The binder, an antibody Fv, covers a largely helical surface and adjoining loops on a DUF6455 domain-containing protein from Salinarimonas, where hydrophobic side chains lie among charged ones. All structures and binding effects described here come from computation, not experiment.

Target: MLSILTARTQANAESFRRMCDRTGYDPARAGEHPLAFALAARRCVFCRRTEACRVYLETPGDEAPDFCPNAFFFETRGEI

Starting design: VH: EVKLEESGGGLVQPGGSMKLSCAASGFIFKYYDMDWVRQSPEKGLEWVAEIENPKDSPAIHYAESVKGRFTVSRDDSKSSVYLQMNSLRAEDTGIYYCSGLFLYYWGQGTLVTVSA VL: QVVLTQSPGIMSASPGEKVTITCSASSSNLYFYWFQQKPGTSPKLWIYSTSNKASGVPARFRGSGSGTSYSLTISRMEAEDAATYYCQQYSEYTTTFGGGTKLEIK

Numbering is sequential along each chain. Binder residues are labelled VH or VL, and unlabelled residues belong to the target. Each round mutates the parent, the best design so far, and is compared with it.

## Round 1

VH Y104E + VL Y90H replaces a CDR-H3 tyrosine lying against L35 and a CDR-L3 tyrosine contacting R42 and F46. The variant is inferior by the score. It yields no reliable pose, so its contacts are unknown. Charge beside L35 or a smaller ring at F46 may be responsible.

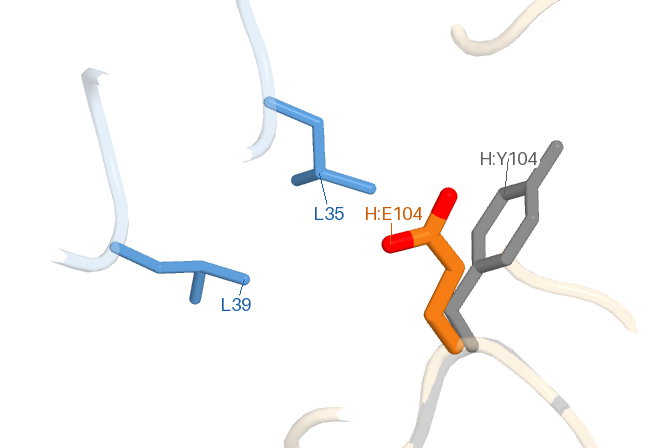
VH Y104E near L35 and L39, overlaid on the parent's pose, with the old side chain gray, the new one orange and target residues blue. In every panel, a dashed line is a polar contact in that particular model; the text follows the consensus of the predictions, so the two can differ.

## Round 2

VH L101F changes a CDR-H3 leucine that touches L39. By the score, the variant is superior and becomes the parent. The phenylalanine reaches L35 and A36 as well as L39, probably covering this hydrophobic helix face more fully.

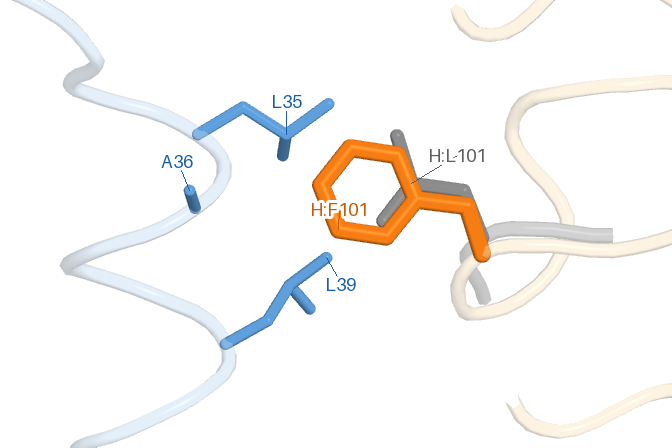
VH L101F with L35, A36 and L39.

## Round 3

VH F101W + VL Y33N alters the new phenylalanine and a CDR-L1 tyrosine hydrogen-bonded to R42. The pair is inferior by the score. Tryptophan adds contact with I80, but asparagine makes no stable contact and the salt bridge from VH D33 to R43 disappears. The lost polar interactions may outweigh the added packing.

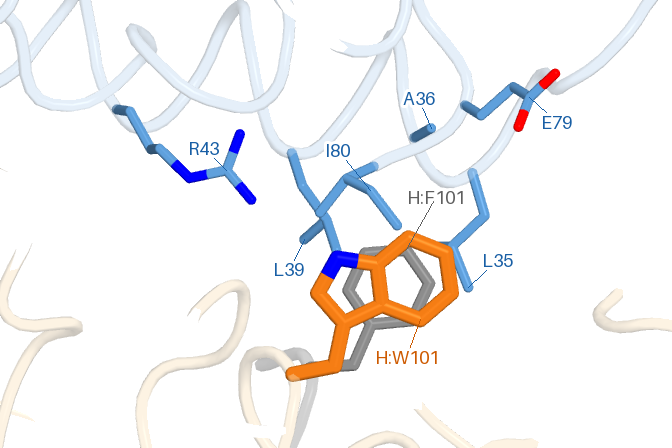
VH F101W with L35, A36, L39, R43 and I80.

## Round 4

VH D33N + VL Y33W replaces the CDR-H1 aspartate paired with R43 and the tyrosine bonded to R42. The score rates the result inferior. Asparagine only grazes R43, while tryptophan rests against L39 and R42. Despite gains elsewhere, including a backbone hydrogen bond from VH D56 to D66, giving up polar bonds to both arginines appears costly.

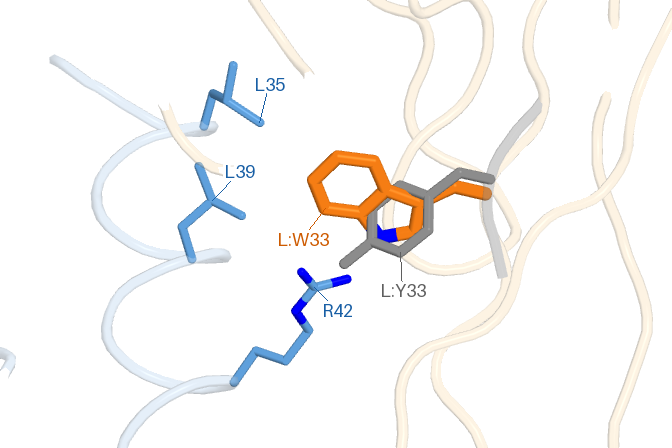
VL Y33W with L35, L39 and R42.

## Round 5

VL Y31F removes the hydroxyl from a CDR-L1 tyrosine contacting R42, V45 and F46. The score is essentially unchanged, and the parent stays. Phenylalanine keeps all three contacts, suggesting that the hydroxyl contributes little.

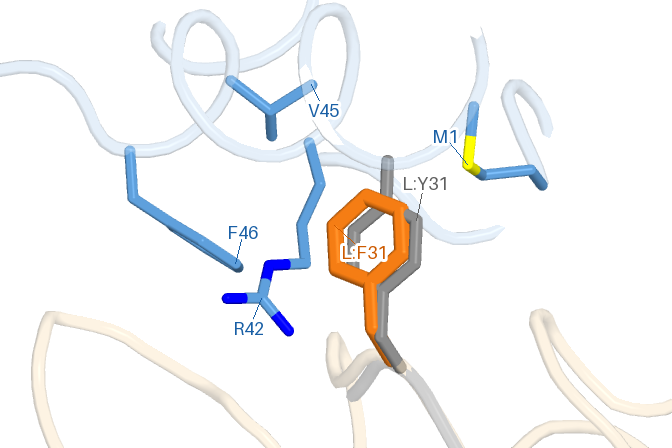
VL Y31F with R42, V45 and F46.

## Round 6

VH Y32I + VH K55R changes a CDR-H1 tyrosine against I80 and a CDR-H2 lysine that, in this parent, only brushes D66. This combination is far inferior by the score. Isoleucine contacts F72 instead of I80, and arginine forms a salt bridge with D66. Lost coverage of I80 may matter, but the contacts do not readily explain so large a drop.

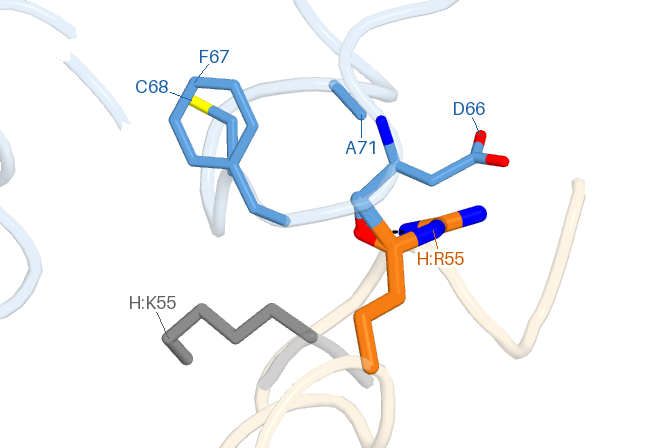
VH K55R with D66, F67, C68 and A71, the parent overlaid on the new pose.

## Round 7

VL S91H enlarges a CDR-L3 serine that scarcely reaches F46. The variant is superior by the score and is carried forward alongside VH L101F. Histidine lies against F46, plausibly supplying a ring surface that serine is too small to offer.

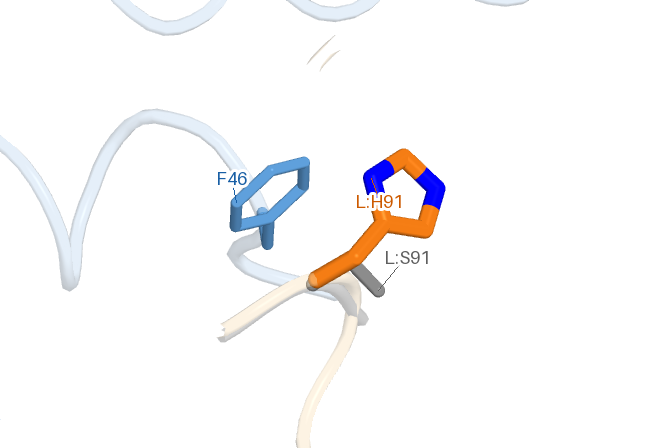
VL S91H with F46.

## Round 8

VL Y93L replaces a CDR-L3 tyrosine that contacts F46 and R48 and hydrogen-bonds to the backbone of both. Variant and parent are comparable by the score, so tyrosine stays. Leucine keeps the packing without the hydrogen bonds, which therefore seem dispensable.

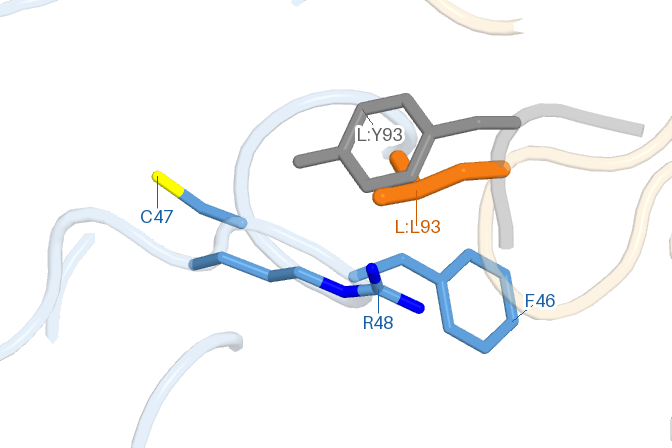
VL Y93L with F46, C47 and R48.

## Round 9

VL Y31L substitutes leucine for the tyrosine that now rests on R42 and F46. By the score, it is far inferior. Leucine touches the same residues, so contact partners alone do not explain the loss. Since phenylalanine is tolerated, a flat aromatic face probably fits the arginine and phenyl ring better than a branched side chain.

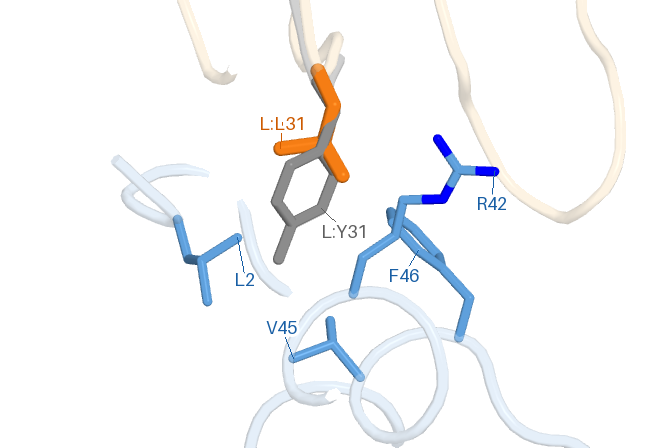
VL Y31L with R42, V45 and F46.

## Round 10

VH F102Y + VL Y31Q changes a CDR-H3 phenylalanine on L39 and R43 together with the tyrosine on R42 and F46. The pair proves far inferior by the score. The new tyrosine adds contact with R42 and a hydrogen bond to R43, VH E52 gains a salt bridge to R43, and glutamine retains both partners. Round 9 points to the missing ring at VL 31, although neither mutation is isolated here.

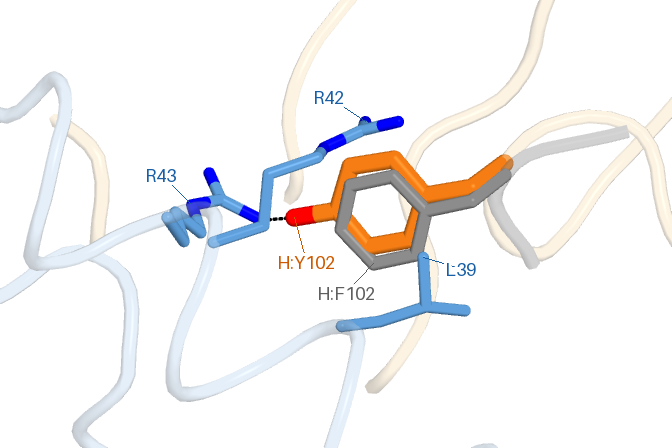
VH F102Y with L39, R42 and R43.

## Round 11

VH E52Y replaces a CDR-H2 glutamate that forms a salt bridge with R49 in this parent. The score ranks the variant inferior. Tyrosine contacts P69, but the bridge is lost. So are the contacts of VH K30 with F72 and VH Y32 with I80, and a hydrogen bond from VH N53 to the P69 backbone. Besides removing a charge, the ring may displace neighboring loops.

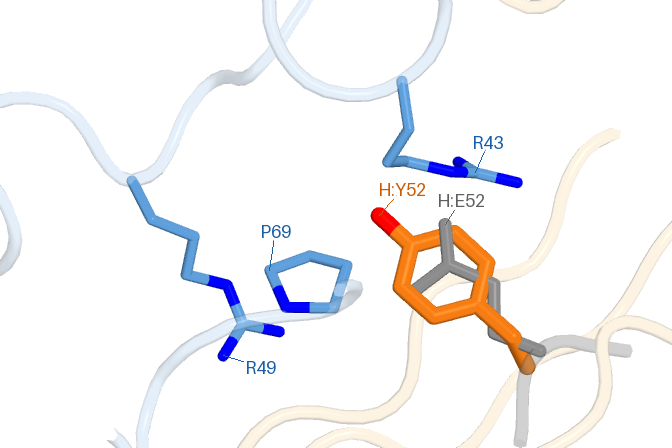
VH E52Y with R43, R49 and P69.

## Round 12

VL Y48N shrinks a framework tyrosine spanning P34, L35 and A38. The variant is far inferior by the score. No dependable pose emerges, but a small polar side chain is probably a poor cover for this nonpolar patch.

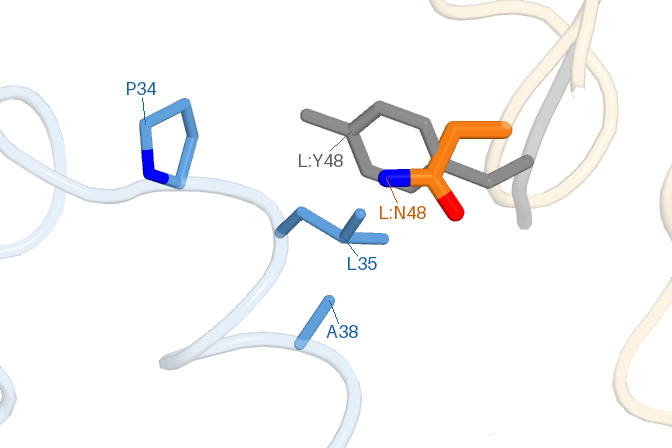
VL Y48N near P34, L35 and A38, overlaid on the parent's pose.

## Round 13

VH K55R + VL Y33F alters the tyrosine bonded to R42 and a lysine that now contacts A71 and F72 and pairs with D66. By the score, the result is inferior. Arginine shifts to C68 and P69, hydrogen-bonding to their backbone, while phenylalanine holds no persistent contact. Three other VH interactions vanish, at R43, P69 and F72. Either the missing hydroxyl or the redirected positive charge could account for the decline.

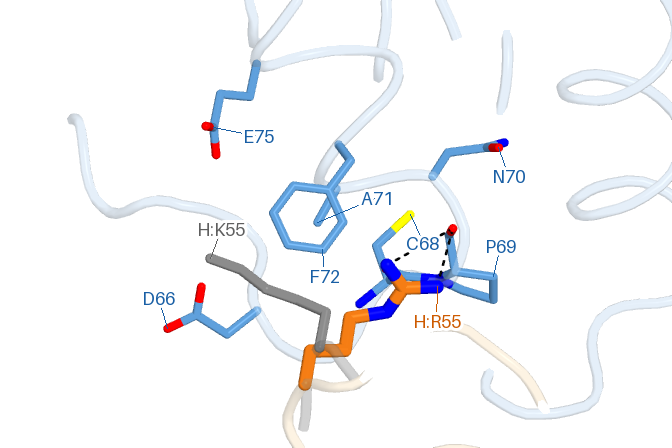
VH K55R with D66, C68, P69, A71 and F72.

## Round 14

VH K30F replaces a CDR-H1 lysine lying against F72. The score hardly moves, and lysine is retained. Phenylalanine also contacts only F72, suggesting that the lysine's hydrocarbon chain already serves about as well as a ring.

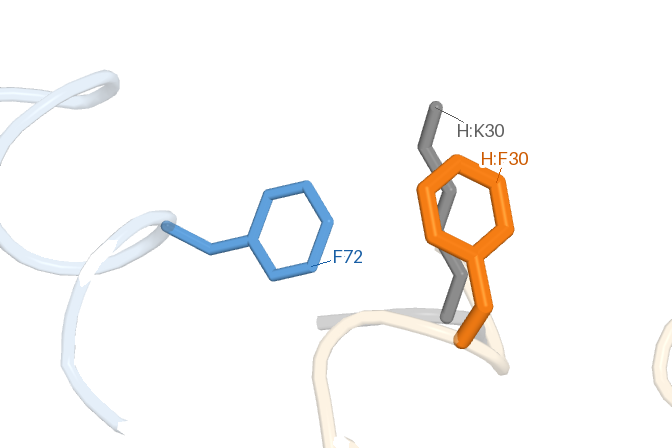
VH K30F with F72.

## Round 15

VH F102G + VL E92D removes the ring on L39 and R43 and shortens a CDR-L3 glutamate that touches F46 and pairs with R8. The combination is superior by the score and becomes the parent. Glycine hardly meets L39, while aspartate keeps F46 and switches its salt bridge to R48. VH K55 gains a bridge to E75 and VH D56 contacts D66, though VH N53 loses its bond to P69. Better charge pairing or relief of crowding may help, but neither mutation can be credited alone.

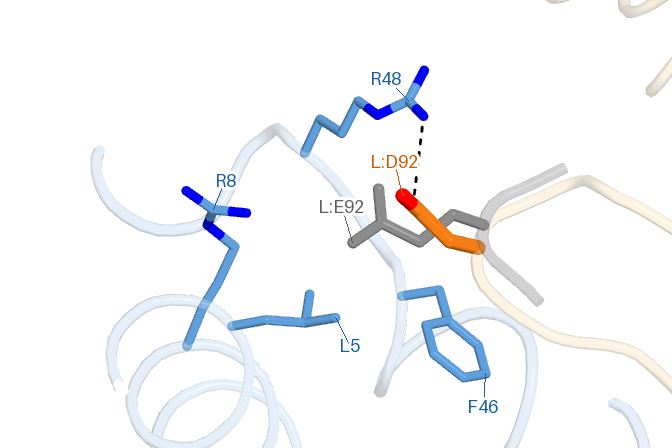
VL E92D with R8, F46 and R48.

## Round 16

VH P54S + VL Y93N changes a CDR-H2 proline that skims residues D66 to P69 and F72, and the tyrosine that contacts F46 and R48 and bonds to the F46 backbone. The score places this pair far inferior to the parent. Its pose is too uncertain to assign contacts. Serine may loosen the loop, or asparagine may lack the nonpolar bulk that leucine preserves in round 8.

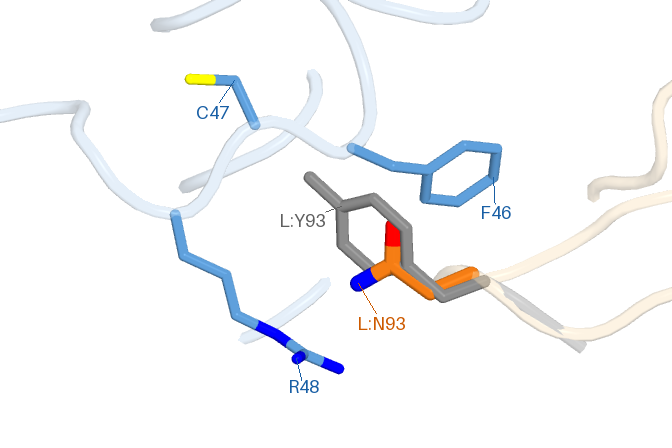
VL Y93N near F46, C47 and R48, overlaid on the parent's pose.

## Final design and target preferences

The best design comes from round 15 and carries VH L101F + VH F102G + VL S91H + VL E92D. It is far superior to the start by the score, with a confidently predicted interface.

Final design: VH: EVKLEESGGGLVQPGGSMKLSCAASGFIFKYYDMDWVRQSPEKGLEWVAEIENPKDSPAIHYAESVKGRFTVSRDDSKSSVYLQMNSLRAEDTGIYYCSGFGLYYWGQGTLVTVSA VL: QVVLTQSPGIMSASPGEKVTITCSASSSNLYFYWFQQKPGTSPKLWIYSTSNKASGVPARFRGSGSGTSYSLTISRMEAEDAATYYCQQYHDYTTTFGGGTKLEIK

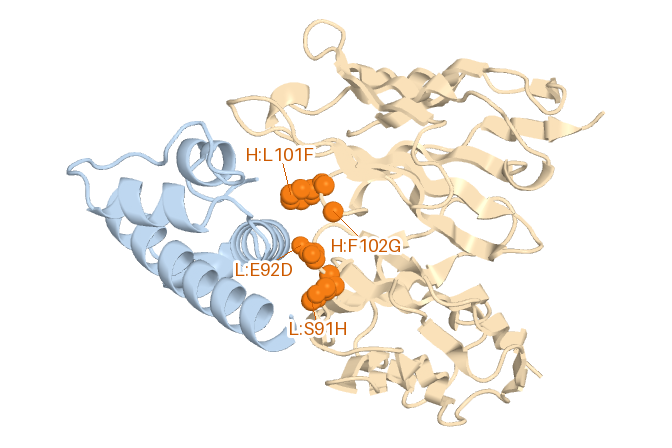
The final complex, with the target pale blue, the binder pale orange and side chains that differ from the start as orange spheres.

The predictions favor aromatic cover over the hydrophobic surface from P34 to L39, supplied by VH F101, VL Y48 and, less certainly, VH Y104. Around R42 and F46, they favor tyrosine or phenylalanine at VL 31 and histidine over serine at VL 91, with VL Y90 alongside. VL 93 accepts tyrosine or leucine, and VH 30 accepts lysine or phenylalanine against F72.

The favored design also matches the target's charged residues: VH D33 pairs with R43, VL D92 with R48 and VH K55 with E75, while VL Y33 hydrogen-bonds to R42. Evidence for these preferences, and for glycine at VH 102, comes only from paired mutations.

The predictions argue against a nonaromatic residue at VL 31, a small polar one at VL 48 and tyrosine in place of the acid at VH 52. More tentatively, they disfavor arginine at VH 55, replacing VL Y33, and gaining packing at the expense of polar bonds to R42 and R43.